Interviewer: The target is an HD domain-containing protein from Bacillota: MSNILEKAKEIARKAHLGQKDKAGEDYIYHPLWVSAHVDGEKTKTAALLHDVLEDTSVTSKDLLNQGIPREIVNSVIVLTRKSGEDYFDYIKRVKKDPVARQVKIADLKHNIDLSRLPKVTEEDIKRNKKYRKALEYLEN

The starting nanobody, numbered sequentially along its chain, is: QVQLQESGGGLVQAGGSLRLSCAASGSSIRGLNAGWYRQAPGKQREFVAISGKRSINYAGSVKGRFTISRDNAKNTVYLQMNSLEPEDTAVYYCNVFQSLIFYWGQGTQVTVSA

Co-folded model of the target and the binder:
Amino acid sequence: MSNILEKAKEIARKAHLGQKDKAGEDYIYHPLWVSAHVDGEKTKTAALLHDVLEDTSVTSKDLLNQGIPREIVNSVIVLTRKSGEDYFDYIKRVKKDPVARQVKIADLKHNIDLSRLPKVTEEDIKRNKKYRKALEYLEN
Amino acid sequence: QVQLQESGGGLVQAGGSLRLSCAASGSSIRGLNAGWYRQAPGKQREFVAISGKRSINYAGSVKGRFTISRDNAKNTVYLQMNSLEPEDTAVYYCNVFQSLIFYWGQGTQVTVSA
Repeated sequence: MSNILEKAKEIARKAHLGQKDKAGEDYIYHPLWVSAHVDGEKTKTAALLHDVLEDTSVTSKDLLNQGIPREIVNSVIVLTRKSGEDYFDYIKRVKKDPVARQVKIADLKHNIDLSRLPKVTEEDIKRNKKYRKALEYLEN
Repeated sequence: QVQLQESGGGLVQAGGSLRLSCAASGSSIRGLNAGWYRQAPGKQREFVAISGKRSINYAGSVKGRFTISRDNAKNTVYLQMNSLEPEDTAVYYCNVFQSLIFYWGQGTQVTVSA
């Protein structure tokens, strides 16, 4: 078990503490699931961290100071949607980074599983359509 | 290094309300995860509420009764506690997550009498 992978798990657990997903479960289970469904230490590490810049007060400087390699931090930055960025422009950027691409594919596969929700709303269905379109694009 | 000071605790009858304050100094709390935890006698410290970058979340036992908020100009986090029950009796702690470190206040006692 790599030192960097365990460090990323610790960072993600701290950063997402108290955050819940749409099903009401602890948010940390999402990056853990995504990490388990990608290959390679670099990609698994990026998967664990893929929402920390977007959803939490953690900065890229924080990640570097903890010893997360710059290449991995760069992929996490790619995975972080910019303020005001069109969603599919973001997906096109992600596709260009092989690590970010693999992480986003697994991320989308987890997020499109509507069976996890106690009740499926129209907003859930609409979001699911967007995610399936993005997934198709990334896989091709 | 951020430092935290809670206030607003006290004795209140069941059904009553209290507002806790957590004043931060040494650093701005703007954009930081800030939260409230509590510890009843003989029990482990438990999560109450968190104000994160994009979302606010509550423990199931307090949802609908407690509201976390913040005033960045005063560098302060609040916990409004309504419909208090004796089971809410505990020492309440605020915390902030900064630079991958949790910083804690000293706590404020809340006692809810029947």

All structures and mutation effects here come from computational prediction, not measurement.

What happens with the binder mutation L100E?

Designer: L100, in CDR3, rests against the target's I11, V58, D62 and Q66. Predicted binding is far weaker with glutamate, so leucine stays. The mutant cannot be placed reliably, probably because a negative charge suits neither the hydrophobic I11 and V58 nor the acidic D62.

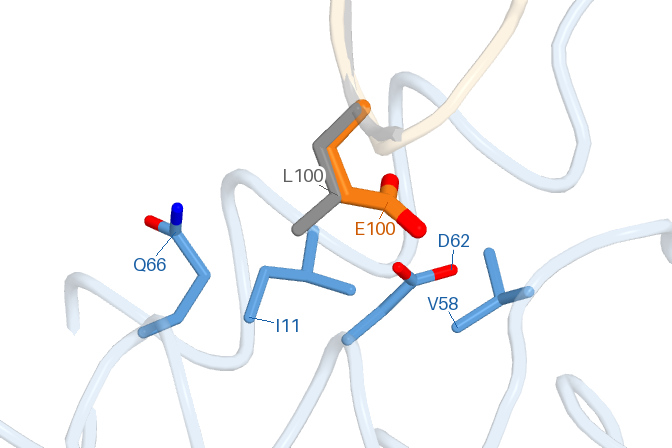
L100E overlaid on the earlier pose, with the old side chain gray, the new one orange, and target I11, V58, D62 and Q66 blue. Here and below, any dashes link polar atoms that lie close in one sampled model; a bond that most other predictions lack is treated as absent in the text.

Interviewer: What about F102I, in the same loop?

Designer: F102 lies against the target's K14 and L17. The mutant comes out behind in the prediction and is dropped. Isoleucine only grazes those residues, suggesting that hydrophobicity alone cannot replace the ring's reach and broad face.

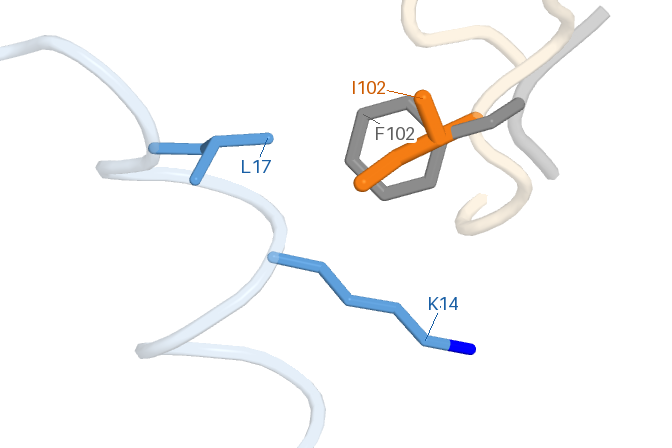
F102I beside target K14 and L17.

Interviewer: How does G31N fare?

Designer: G31, in CDR1, just brushes target S57. Asparagine is predicted to improve binding, and this becomes the baseline. It makes little contact itself, but binder N33 gains hydrogen bonds with target S57, and binder N57 now meets target Q19. The benefit may be indirect, through the loop's shape.

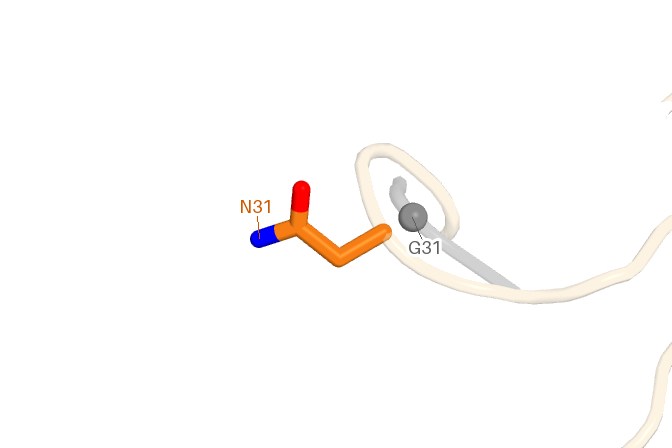
G31N, with no target residue close enough to show.

Interviewer: And N57S in the binder?

Designer: This CDR2 asparagine sits against target Q19 and K20 and hydrogen-bonds to the K20 backbone. Predicted affinity is much higher with serine, which is carried forward. The contacts are the same, so they don't explain the gain.

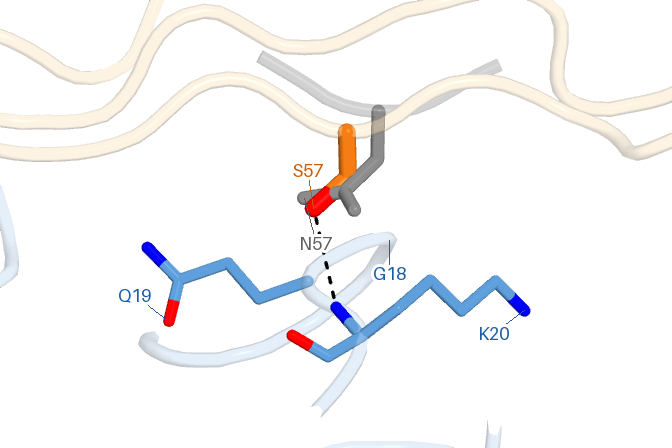
N57S beside target G18, Q19 and K20.

Interviewer: What does F97L do?

Designer: F97, in CDR3, contacts target K14 and A15, while its backbone hydrogen-bonds to target S57. The mutant is about level by the score, so the baseline stands. Leucine keeps K14 and the backbone bond but loses A15, and binder N33 loses a bond to target S57. Binder L100 gains packing and a backbone hydrogen bond with K14, which may compensate.

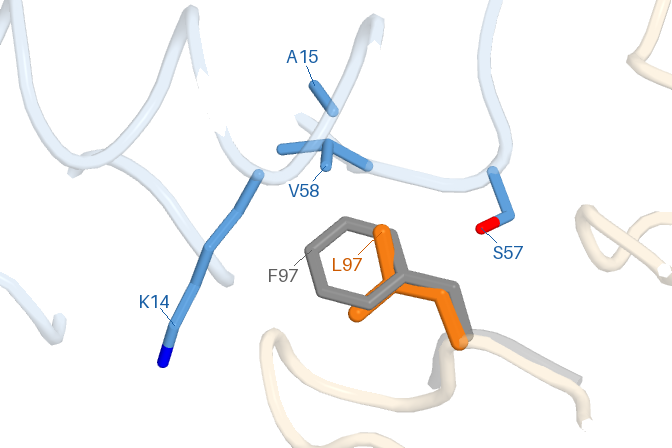
F97L among target K14, A15, S57 and V58.

Interviewer: What about R54Y, in CDR2?

Designer: R54 leans on target E54 and forms salt bridges with it and D55. Tyrosine is far inferior by the score and is discarded. No dependable binding pose emerges, plausibly because a neutral ring cannot pair with those acids as arginine does.

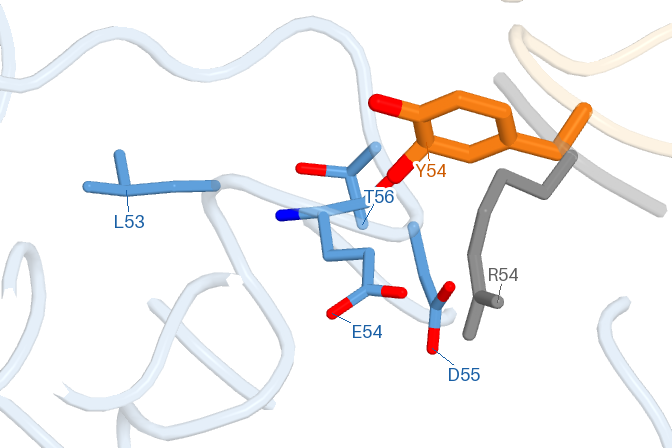
R54Y with target L53, E54, D55 and T56.

Interviewer: Back at binder position 97, how does F97N do?

Designer: The baseline still has its ring against target K14 and A15. Asparagine is predicted to impair binding severely, so the ring stays. The backbone bond to target S57 survives, but the side-chain packing vanishes. Binder N33 and L100 also lose contacts, though R54 and S99 gain some. A small polar amide probably cannot cover this patch as phenylalanine or leucine can.

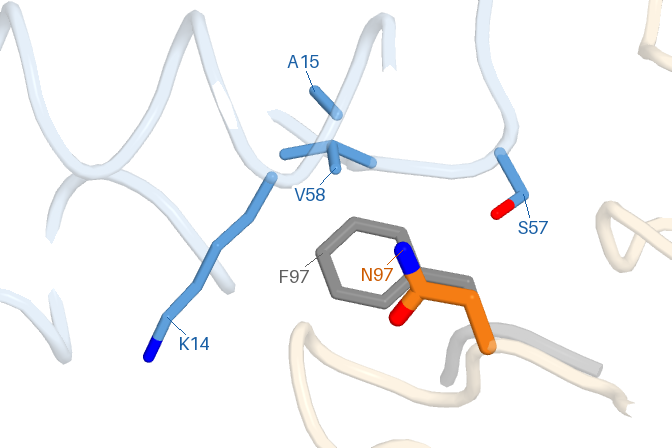
F97N among target K14, A15, S57 and V58.

Interviewer: And S99Y, nearby?

Designer: S99 has only glancing contact with target D62. Predicted binding is essentially unchanged, and serine is retained. Tyrosine hardly engages D62 either, so its extra bulk seems to go unused.

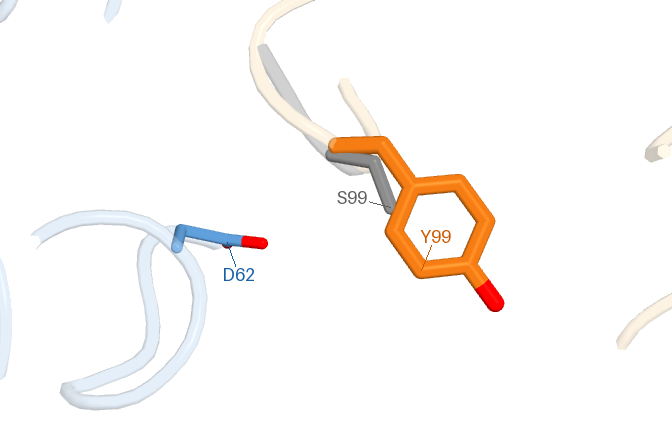
S99Y near target D62.

Interviewer: What comes of L32F?

Designer: L32, in CDR1, nestles against target S57. This mutant falls far behind in the prediction and is set aside. Phenylalanine still touches that serine, but neighboring binder N33 loses hydrogen bonds to it, along with its contact with target T56. The larger ring may push the loop out of position.

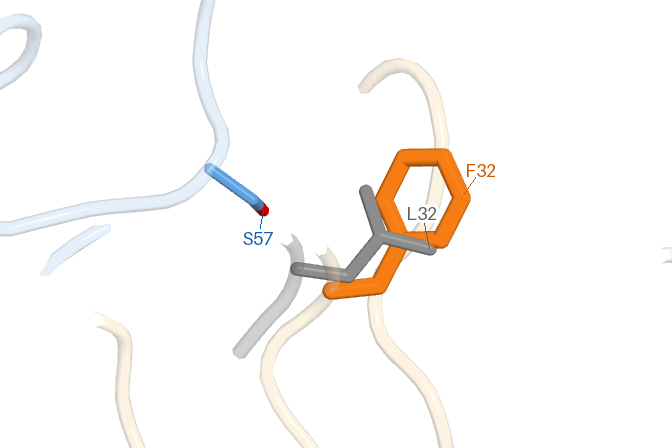
L32F beside target S57.

Interviewer: How does L100E behave on the current baseline?

Designer: Here the leucine contacts target I11, D62 and Q66. Predicted affinity is again much lower, so leucine remains. As before, there is no trustworthy pose, suggesting that G31N and N57S cannot offset an acid in this partly hydrophobic site.

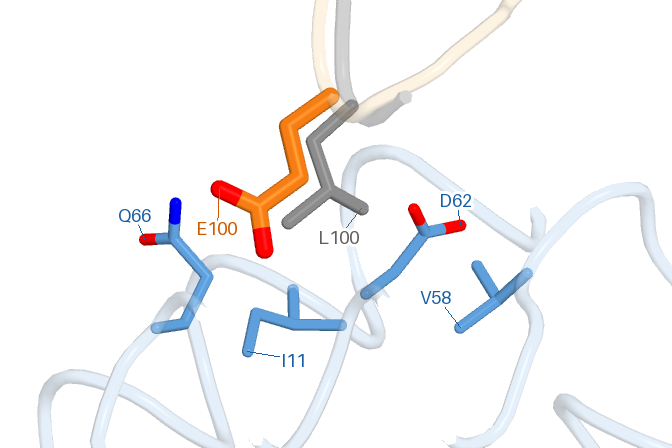
L100E overlaid on the earlier pose, near target I11, V58, D62 and Q66.

Interviewer: What about K53A?

Designer: Binder K53, in CDR2, hydrogen-bonds to the backbones of target L53 and D55 and lies along D55 and T56. Alanine makes predicted binding far weaker and is rejected. Only the T56 contact remains at this position, and binder N33 loses a bond to target S57. Lysine's length and amino group probably help secure the loop.

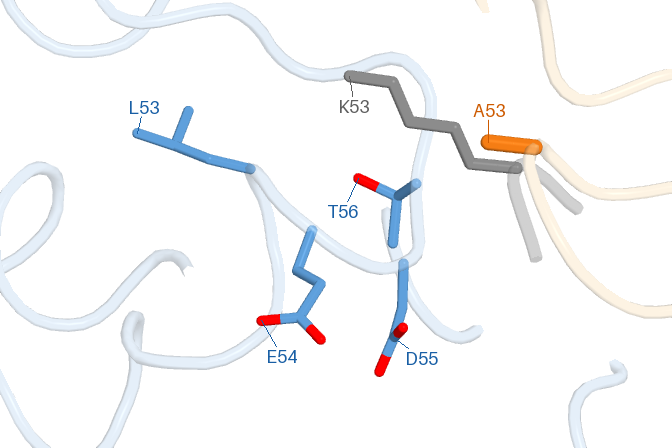
K53A with target L53, E54, D55 and T56.

Interviewer: And F97W?

Designer: F97 covers target K14 and A15, with its backbone bonded to target S57. Tryptophan comes out far behind in the prediction, leaving the baseline as it is. The complex has no convincing arrangement. Taken with leucine and asparagine, this suggests a hydrophobic site with limited room.

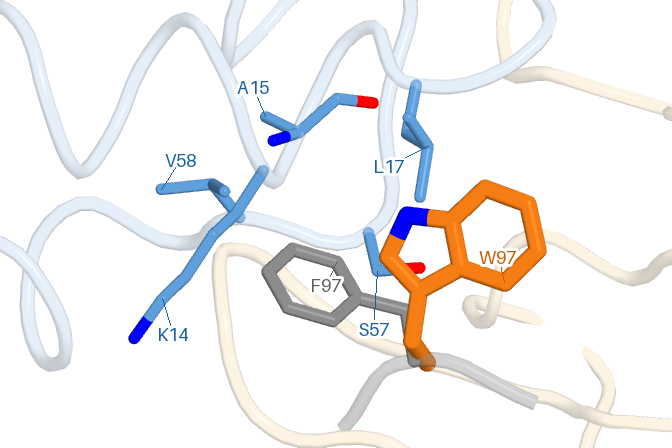
F97W overlaid on the earlier pose, near target K14, A15, L17, S57 and V58.

Interviewer: What happens with R54D?

Designer: The arginine pairs with target E54 and D55. Aspartate is predicted to impair binding and is not kept. The salt bridges disappear, leaving a faint contact with E54. Both replacements here remove a positive charge, the likely cost, but the contacts don't explain why tyrosine suffers more.

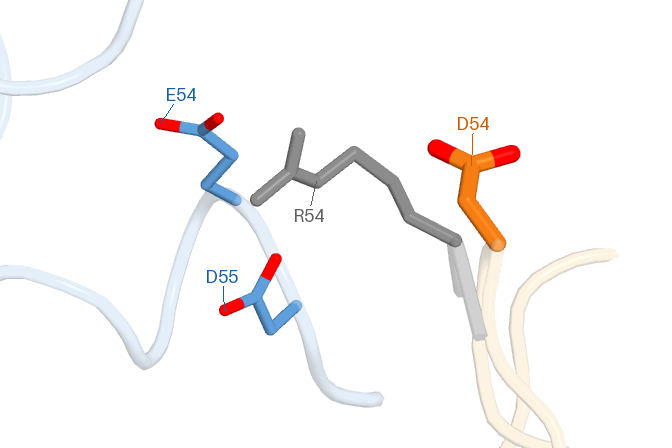
R54D beside target E54 and D55.

Interviewer: How about Y58W, also in CDR2?

Designer: Y58 only skims target K20. The prediction puts mutant and baseline roughly even, so tyrosine stays. Tryptophan skims K20 too, as might be expected at the edge of an interface.

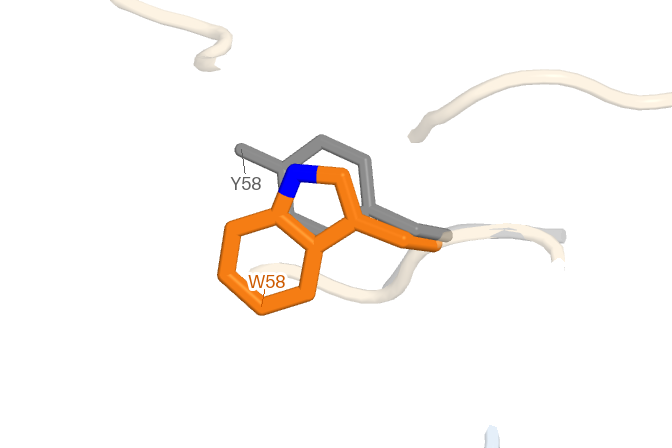
Y58W, with no target residue close enough to show.

Interviewer: What does F102K do?

Designer: It replaces the ring resting on target K14 and L17. By the score, the mutant is greatly inferior, and it is dropped. Its placement is uncertain, but lysine would remove the flat hydrophobic surface and bring a positive charge near K14. That could be why it fares worse than isoleucine.

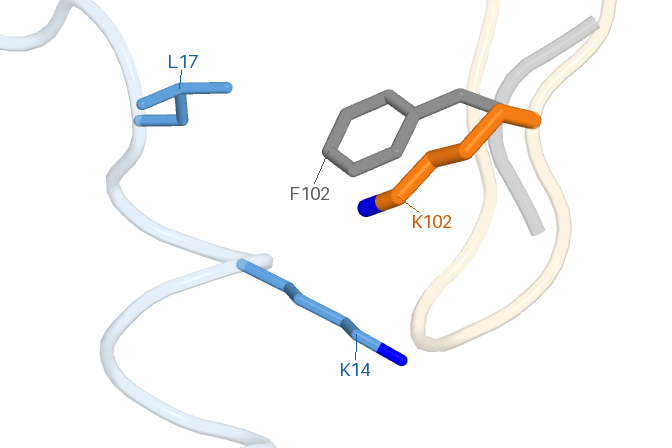
F102K overlaid on the earlier pose, near target K14 and L17.

Interviewer: And N33K, in CDR1?

Designer: N33 hydrogen-bonds to the target's A15 backbone and to both backbone and side chain of target S57, while touching T56. Predicted affinity is far lower with lysine, so asparagine stays. Lysine bonds to the backbones of target K14, A15 and L17. Meanwhile, binder S57 trades target Q19 and K20 for a bond to G18, and binder F97 picks up target V58. The longer side chain seems to shift the interface, and its new bonds apparently cannot replace the old network.

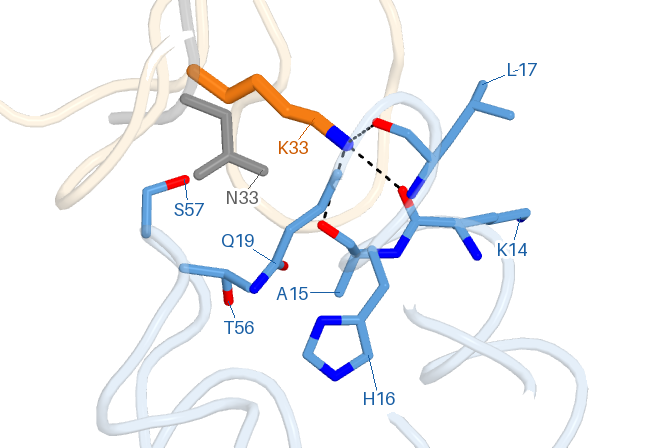
N33K among target K14, A15, L17, T56 and S57.

Interviewer: What comes of G52L?

Designer: G52, in CDR2, scarcely reaches target Q19 and D55. Predicted binding is stronger with leucine, making this the new baseline. L52 settles against Q19, although binder K53 loses contact with target T56. The added side chain probably fills space that glycine leaves empty.

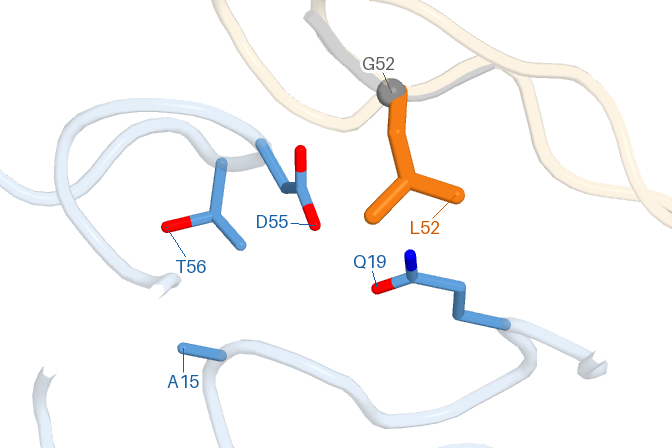
G52L among target A15, Q19, D55 and T56.

Interviewer: What about the reversion N31G?

Designer: N31 now has marginal contact with target T56 and S57. Restoring glycine leaves predicted binding about the same, so N31 is retained. Glycine is similarly detached, and binder K53 regains target T56. Asparagine's earlier advantage therefore seems to depend on the surrounding sequence.

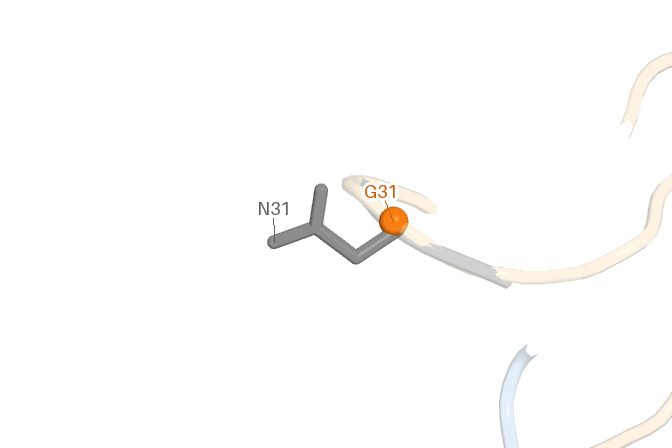
N31G, with no target residue close enough to show.

Interviewer: Which design is best overall?

Designer: The one carrying G31N, G52L and N57S, which comes out far ahead of the start in the prediction and has a confidently modelled interface: QVQLQESGGGLVQAGGSLRLSCAASGSSIRNLNAGWYRQAPGKQREFVAISLKRSISYAGSVKGRFTISRDNAKNTVYLQMNSLEPEDTAVYYCNVFQSLIFYWGQGTQVTVSA

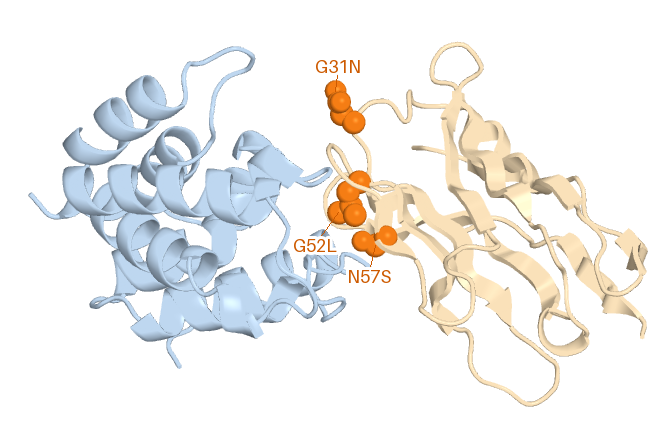
The final complex, with the target pale blue, the binder pale orange and the side chains changed from the start as orange spheres.

Interviewer: What does this target want from a binder?

Designer: The predictions favor well-fitted hydrophobic side chains in CDR3: leucine at 100 against target I11, V58, D62 and Q66, phenylalanine at 102 against K14 and L17, and phenylalanine or leucine at 97 beside K14. In CDR1, they favor N33 for its hydrogen bonds to target A15 and S57, with leucine next to it at 32.

In CDR2, they favor K53 and R54 facing the acidic stretch around target E54 and D55, although the final model shows R54 touching E54 without the salt bridges. They also prefer leucine at binder position 52 against target Q19, and serine at 57 beside Q19 and K20. Framework residues F47 and I50 contact target G18 but are untested, while the swaps at binder positions 58 and 99 matter little, and the one at 31 depends on context.

The changes to avoid, by these predictions, are an acid at binder position 100, lysine or isoleucine at 102, a small polar or oversized residue at 97, added bulk at 32 or 33, and loss of the basic side chains at 53 and 54.